Successive edits to a three-helix binder for ribosomal protein L17

The target is the 50S ribosomal protein L17 from Gammaproteobacteria: MRHRSGKKHYNRTSSHRKAMFMNLSQALIENHTIKTTLTKAKGLRTYVEPLITLCKQDNDARRKLVFSRIRCKKTSKKLFEVVAPALKDRPGGYLRVIKRGFRPGDKAPAAQIEFVKENVSDSEELESLTEETA
The starting binder, a 92-residue minibinder: GGEEEEDEEDAELLAKLLKNIPKFVKLILAVIFGDEDDEEGDEEAEEEAAEELEAMYAEFREMLAQMSPENQFKFAREFDRTFDRALEAEDQ

Folding the sequences together gives this model.
């Protein structure tokens, strides 16, 4: 009963995980709110919030680092030029996770992760620019 | 009290953060990329990992807020390198 050299793990698995993680981050930054599982929302918050703090100072080294994590030029630009300025007065806690019950399919706890609304005028401007009436 | 503790405290905060980056990265990977491959896995284990991650992040956030922007960048750079290494190690 010796184990064979069976392989349980492929290199492409980590590449797929990285791409999904980057896509979730991009979607959050582009749409300001996304729905996902509760555990993913908590994990995503811990990844994205330090990036936002990093973007409060804008220089070439920081732009390179943020791009290496996000891998999307449009999203990275938005972080530096729109998101960070809107949150410049907040020292942390830029994202909140809202419990949304359970997903019907797999019964996983659902959540919504979104940027925190504030009473500052910059938040009002951001909100106005992204609103579309149906 | 002591008047020389400021420099030692800042160095201790950064060193503590850098030392714990591997664990932090491992938790993030487990929480975000856990058994999405539809293993009827242990949902309680996923929730435990998420709770541990939140506790660790709360501590990290407090320490990062006390640091200069330069030290915040050093953390972010080392975190990025460690994250990529952890992904590569899982591939091998």
């Amino acid at each position: 009963m010796r184990h064979r050299s069976g392989k349980k793990h492929y290199n492409r698995t980590s590449s797929h995980r990285k791409a999904m993680f980057m896509n979730l981050s991009q979607a959050l930054i582009e749409n300001h709110t996304i729905k996902t599982t509760l555990t993913k929302a908590k994990g995503l918050r811990t990844y994205v919030e330090p990036l936002i703090t990093l973007c409060k100072q804008d220089n070439d080294a920081r732009r390179k680092l943020v791009f290496s994590r996000i891998r999307c030029k449009k999203t990275s630009k938005k972080l530096f030029e729109v998101v960070a300025p809107a949150l410049k007065d907040r020292p942390g806690g830029y994202l909140r996770v809202i419990k949304r019950g359970f997903r019907p399919g797999d019964k996983a706890p659902a959540a919504q992760i979104e940027f925190v609304k504030e009473n500052v005028s910059d938040s009002e401007e951001l909100e106005s620019l992204t609103e579309e009436t149906a | 009290g002591g008047e020389e503790e400021e420099d030692e405290e800042d160095a201790e905060l950064l060193a503590k953060l850098l030392k714990n980056i591997p664990k932090f990265v491992k938790l993030i990977l487990a929480v975000i990329f856990g058994d999405e491959d539809d293993e009827e896995g242990d949902e309680e284990a996923e929730e435990e990992a998420a709770e541990e991650l939140e506790a660790m992040y709360a501590e990290f956030r407090e320490m990062l807020a006390q640091m200069s922007p330069e030290n915040q960048f050093k953390f972010a750079r080392e975190f990025d390198r460690t994250f990529d290494r952890a992904l590569e190690a899982e591939d091998q």

Every structure and every change in binding described here was computed, and none was tested in the lab.

The first mutant carried E90Q, near the end of the binder's third helix. Glu90 had formed a salt bridge with the target's Arg17. Following E90Q, binding to the target was predicted to be unaltered, and the template stayed as it was. Gln90 still hydrogen-bonded to Arg17, and the binder's Asp91 now touched the target's Thr13. A neutral polar side chain probably kept enough of the interaction to make up for the lost charge.

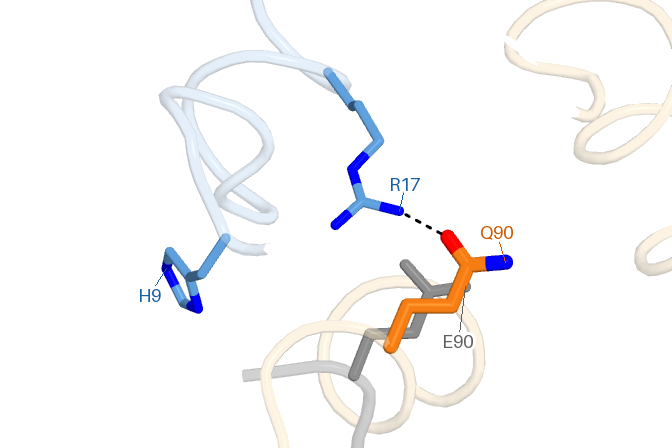
E90Q in close-up, with the old side chain in gray, the new one in orange and the target's His9 and Arg17 in blue. Here and below, any dashes link polar atoms that lie close in one sampled model; the description keeps to bonds found in a majority of the models.

The next mutant combined E54Y on helix 2 with F73I on helix 3. Glu54 had paired with the target's Lys42 and Arg45, while Phe73 had sat against Leu54, Ala61, Arg62 and Leu65 of the target. The interface after E54Y/F73I was predicted to be plausibly as stable as before, so neither swap was kept. Tyr54 made only slight contact with Arg45, and Ile73 kept just Arg62 and Leu65. New contacts from the binder's Glu46 to Thr39 and Arg77 to Leu65 may have offset these losses.

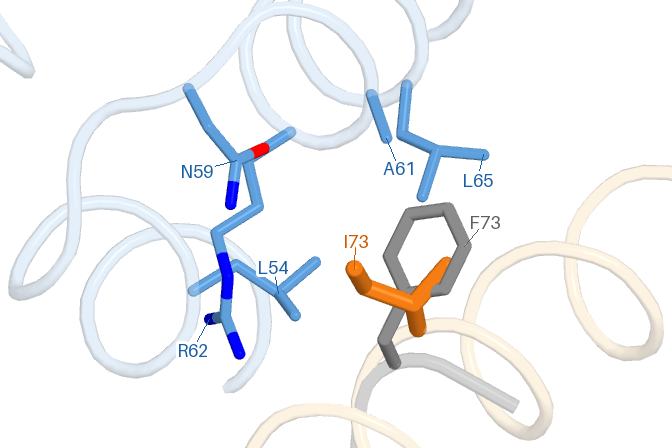
F73I in close-up, with the target's Leu54, Asn59, Ala61, Arg62 and Leu65.

F83M came next, also on helix 3, where Phe83 had rested on the target's Phe21 and Tyr47. Taken on its own, F83M appeared in the predictions to be binding-neutral, and the template kept its phenylalanine. Met83 held on to Tyr47 but lost Phe21. Another sizeable nonpolar side chain seems to be enough here, even without the aromatic ring.

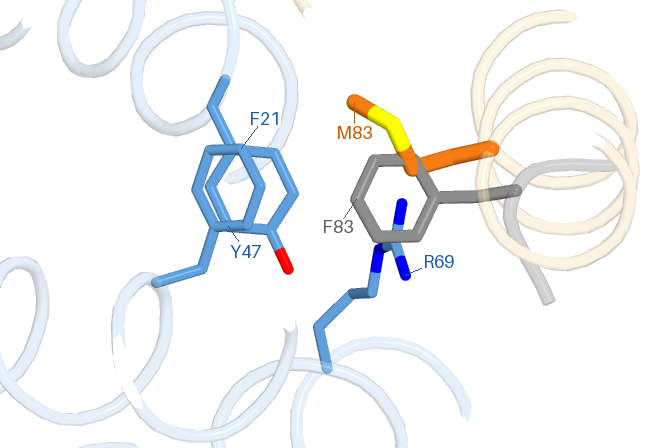
F83M in close-up, with the target's Phe21, Tyr47 and Arg69.

I32M changed the middle of helix 1, where Ile32 had lain against the target's Phe21 and Gly43. Following I32M, binding to the target was predicted to be enhanced, and Met32 became part of the template. It kept both contacts and added Lys40. Methionine is longer and more flexible than isoleucine, which probably helped it fit this nonpolar patch and reach the lysine.

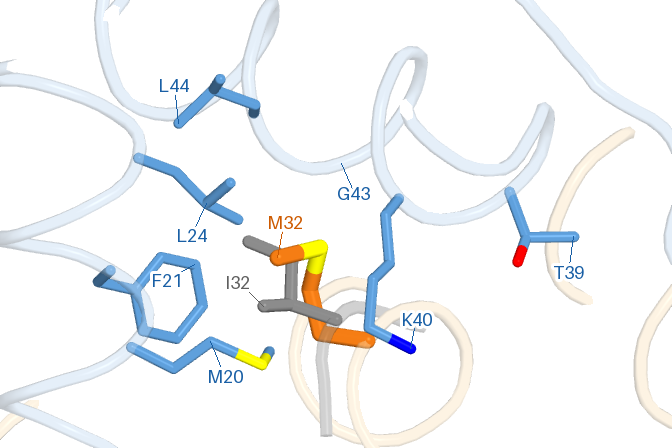
I32M in close-up, with the target's Met20, Phe21, Leu24, Thr39, Lys40, Gly43 and Leu44.

Y57F/F73L paired a helix 2 swap with one on helix 3. Tyr57 had touched the target's Thr46 and Glu49, with a hydrogen bond to Glu49; Phe73 still covered Leu54, Ala61, Arg62 and Leu65. The predicted interface after both swaps was plausibly as stable as before, and the template did not change. Phe57 lost the hydrogen bond but gained Pro50, while Leu73 made only light contact with its old partners. The ring at 57 may matter more than its hydroxyl, though the pairing leaves this unproven.

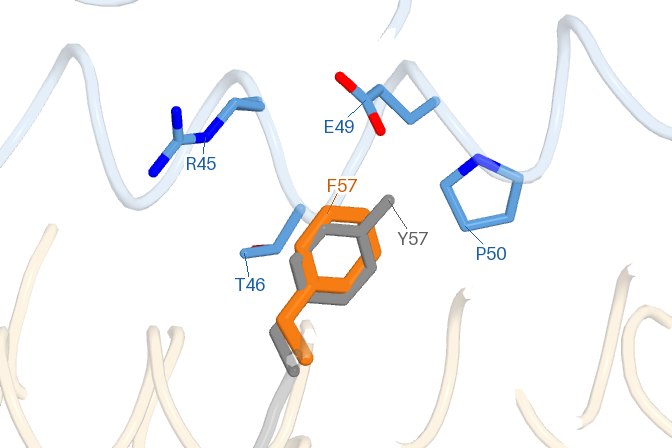
Y57F in close-up, with the target's Arg45, Thr46, Glu49 and Pro50.

E54Y returned, this time with R61N, also on helix 2. Glu54 had its salt bridges to the target's Lys42 and Arg45, and Arg61 lay across Gly92 and Gly93. Taken together, E54Y/R61N appeared to disfavor binding in the predictions, and both were dropped. Tyr54 kept contact with Arg45 alone, and Asn61 only grazed the loop at Pro91, Gly92 and Gly93. Since E54Y had been tolerated in other company, the shorter Asn61 is the likelier cause, but it was not tested alone.

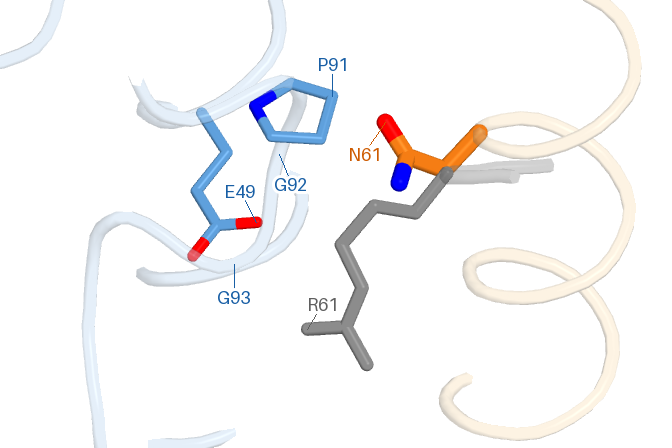
R61N in close-up, with the target's Glu49, Pro91, Gly92 and Gly93.

F33D/A65L changed helix 1 and the end of helix 2. Phe33 had packed against the target's Arg17, Met20 and Phe21, whereas Ala65 had made only slight contact with Pro91. Following F33D/A65L, binding to the target was predicted to be unaltered, so the template stood. Asp33 formed a salt bridge with Arg17, and Leu65 settled on Pro91. The new charge pairing may have paid for the lost nonpolar contact.

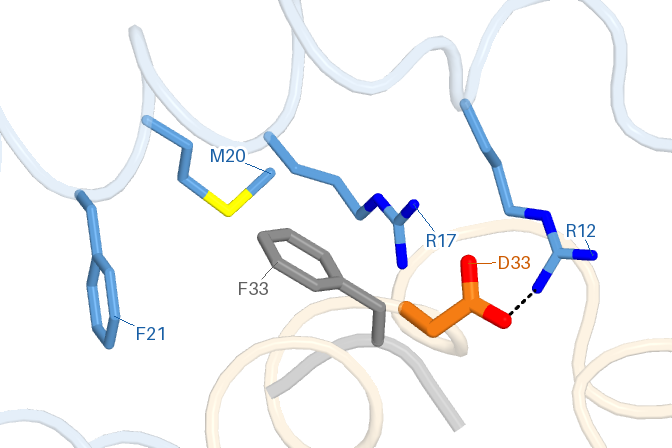
F33D in close-up, with the target's Arg12, Arg17, Met20 and Phe21.

L53D/L87S replaced two leucines, one on helix 2 and one on helix 3. Leu53 had covered the target's Thr46, and Leu87 had lain along Arg17 and Lys18. The interface after this double swap was predicted to be plausibly much less stable, and the template was retained. Asp53 had no lasting contact with the target, Ser87 only brushed Ser14, and the whole binder shifted its position. Putting small or charged polar groups where leucines had packed probably weakened the nonpolar contact, though the two effects cannot be separated.

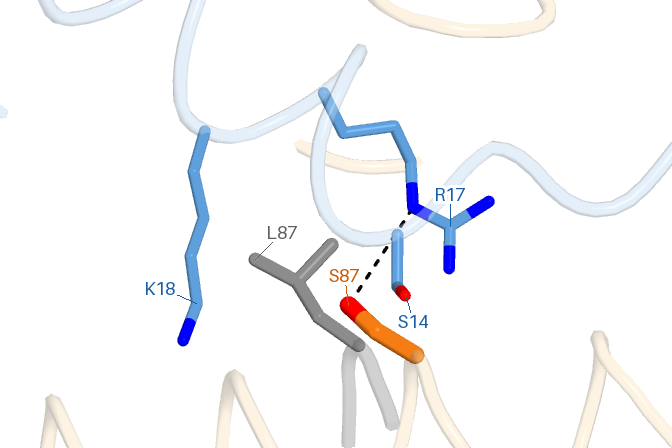
L87S in close-up, with the target's Ser14, Arg17 and Lys18.

M32L revisited helix 1, where Met32 touched the target's Phe21, Lys40 and Gly43. Taken on its own, M32L appeared to disfavor binding in the predictions, and methionine stayed. Leu32 reached the same three residues, so the contacts do not explain the drop. The shorter, less flexible side chain may simply fit less well.

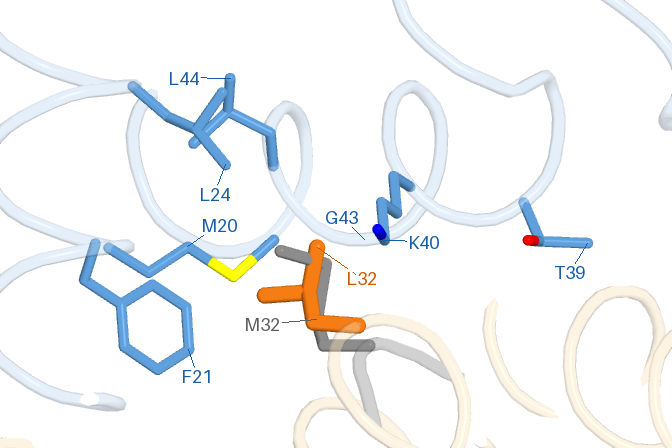
M32L in close-up, with the target's Met20, Phe21, Leu24, Thr39, Lys40, Gly43 and Leu44.

F79W/E90R altered helix 3 at two points: Phe79 had stacked on the target's Tyr47, and Glu90 had paired with Arg17. Following F79W/E90R, binding to the target was predicted to be strongly reduced, and the template was left alone. The model could not place this mutant reliably, so there are no new contacts to interpret. Arg90 would bring a second positive charge towards Arg17, a plausible problem, but the bulkier Trp79 could equally be to blame.

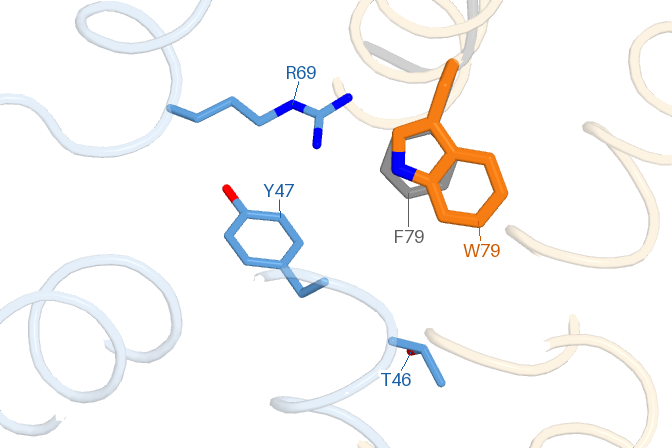
F79W laid onto the earlier design's pose, with the target's Thr46, Tyr47 and Arg69.

I28L/E90M joined a helix 1 swap to another change at position 90. Ile28 had touched the target's Phe21, and Glu90 still held its salt bridge with Arg17. The interface after I28L/E90M was predicted to be plausibly more stable, and both swaps entered the template. Leu28 kept Phe21 and added Gly43, while Met90 gave up the charge pairing but packed against Arg17. Nonpolar contact along the arginine's carbon chain may replace the salt bridge; which swap helped more is unknown.

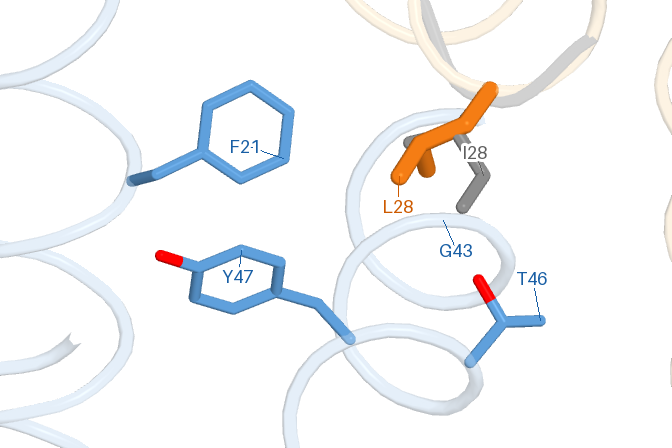
I28L in close-up, with the target's Phe21, Gly43, Thr46 and Tyr47.

E43W/F73L followed, on helices 2 and 3. Glu43 had only skimmed the target's Pro109, and Phe73 had covered Leu54, Ala61, Arg62 and Leu65. Taken together, E43W/F73L appeared to favor binding in the predictions, and the template took up both. Trp43 packed on Ala108 and Pro109, Leu73 kept all its partners except Leu54, and the binder's Glu46 gained a hydrogen bond to Thr39. The large tryptophan ring probably suits that nonpolar edge. F73L had made no difference alongside Y57F, which points towards Trp43 without proving it.

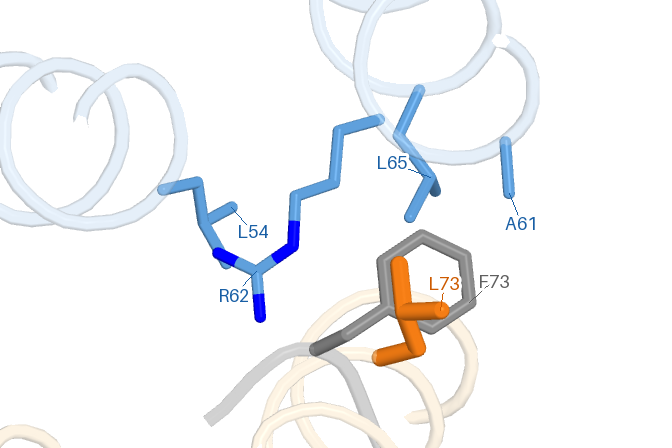
F73L in close-up, with the target's Leu54, Ala61, Arg62 and Leu65.

Y57N/D80M struck two polar contacts. Tyr57 had touched the target's Thr46, Glu49 and Pro50 and hydrogen-bonded to Glu49; Asp80, on helix 3, had a hydrogen bond to Ser68 and a salt bridge with Arg69. Following Y57N/D80M, binding to the target was predicted to be strongly reduced, and neither swap was kept. Asn57 held only Thr46, and Met80 packed on Leu51 and Arg69 without the salt bridge. Losing the aromatic ring and the negative charge together probably explains the damage, in unknown proportions.

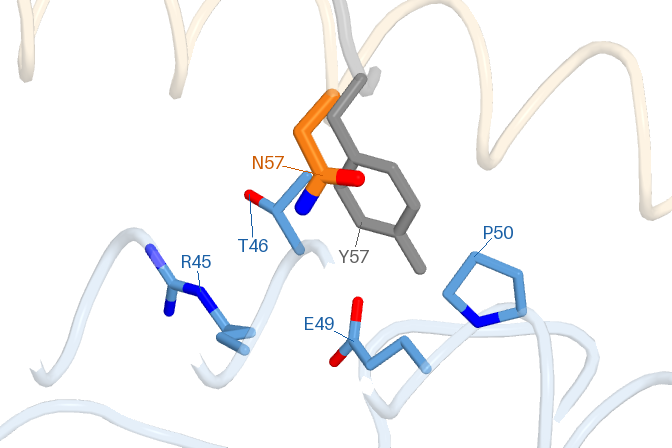
Y57N in close-up, with the target's Arg45, Thr46, Glu49 and Pro50.

L64F/A76M enlarged two side chains, on helices 2 and 3. Leu64 had rested on the target's Pro50 and Thr53, and Ala76 on Leu65, with a backbone hydrogen bond to Arg69. The predicted interface after both swaps was plausibly as stable as before, so the template stayed put. Phe64 added Leu54, and Met76 added Pro50 and Leu54 but lost the backbone bond. The extra nonpolar contact may have been cancelled by that loss and by Phe79 leaving Tyr47.

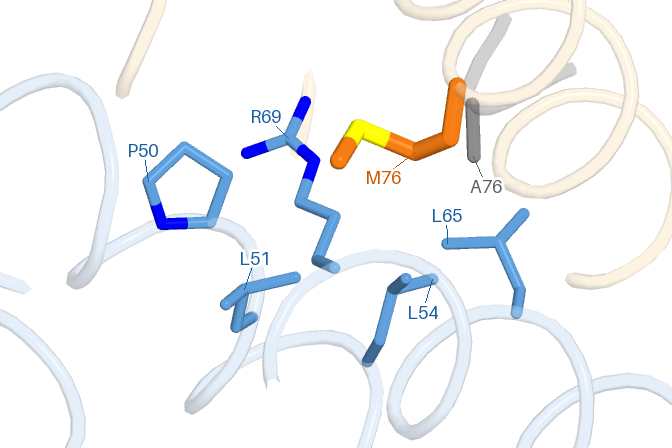
A76M in close-up, with the target's Pro50, Leu51, Leu54, Leu65 and Arg69.

E39G/R61M came next. Glu39, in the loop between helices 1 and 2, had no lasting contact with the target, while Arg61 lay on Gly92. Taken together, E39G/R61M appeared to disfavor binding in the predictions, and both were set aside. Gly39 also touched nothing, and Met61 moved to Glu49 and Pro50. Losing a positive charge near Glu49 may have hurt, though flexible glycine in the loop could also have contributed.

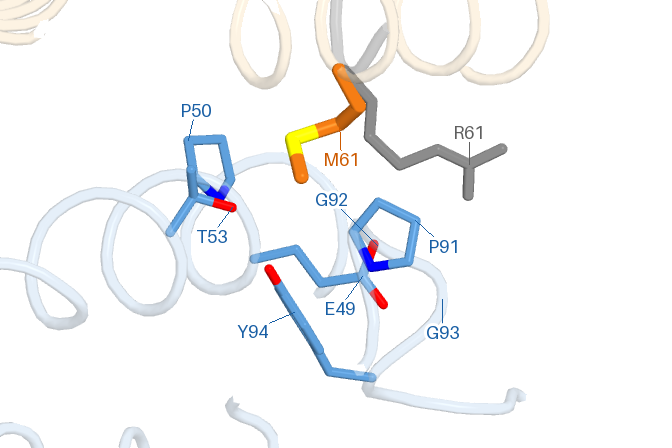
R61M in close-up, with the target's Glu49, Pro50, Thr53, Pro91, Gly92, Gly93 and Tyr94.

M32I/L73F restored the starting residues at both positions. Met32 had touched the target's Phe21, Lys40 and Gly43, and Leu73 had packed on Ala61, Arg62 and Leu65. Following M32I/L73F, binding to the target was predicted to be reduced, and the template held. Ile32 kept its three partners and Phe73 regained Leu54, but the binder's Leu29 lost Phe21 and Leu64 lost Pro50. The poorer fit of isoleucine at 32 is a likely cause, in line with the gain first seen from I32M.

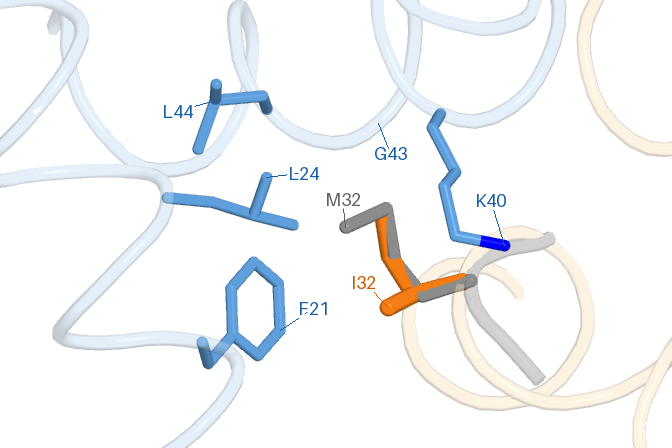
M32I in close-up, with the target's Phe21, Leu24, Lys40, Gly43 and Leu44.

The best design overall was therefore the template carrying I28L, I32M, E43W, F73L and E90M, predicted to bind far better than the starting binder: GGEEEEDEEDAELLAKLLKNIPKFVKLLLAVMFGDEDDEEGDWEAEEEAAEELEAMYAEFREMLAQMSPENQLKFAREFDRTFDRALEAMDQ

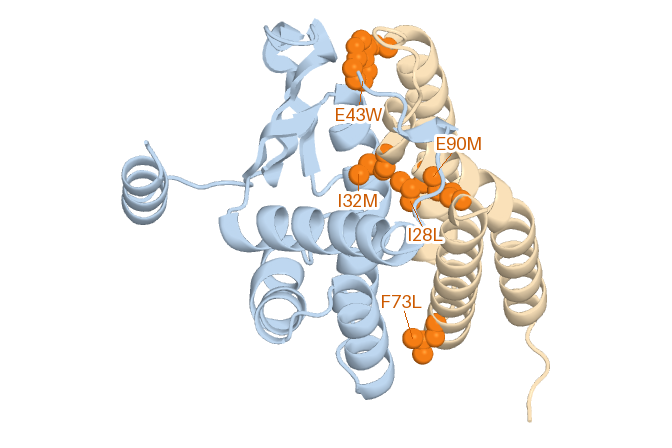
The whole final complex, with the target in pale blue, the binder in pale orange and the side chains that differ from the start as orange spheres.

What the predictions favor against L17 is a nonpolar core with charges placed around it. On helix 1, position 32 wants methionine: it beat isoleucine, and leucine did worse. Leu28 beside it is a reasonable choice, though it was tested only with E90M. On helix 2, leucine at 53, an aromatic ring at 57 and arginine at 61 look worth keeping, and tryptophan at 43 is a promising way to cover Ala108 and Pro109. On helix 3, position 73 tolerates several nonpolar side chains, and 83 accepts phenylalanine or methionine. Asp80 is best left to pair with Arg69. Opposite Arg17, position 90 can be acidic, neutral polar or, probably best, methionine. The things to avoid are a positive charge at 90, polar replacements for the packed leucines at 53 and 87, and loss of the ring at 57. These warnings come from paired swaps, so each is a likely lesson, not an isolated one.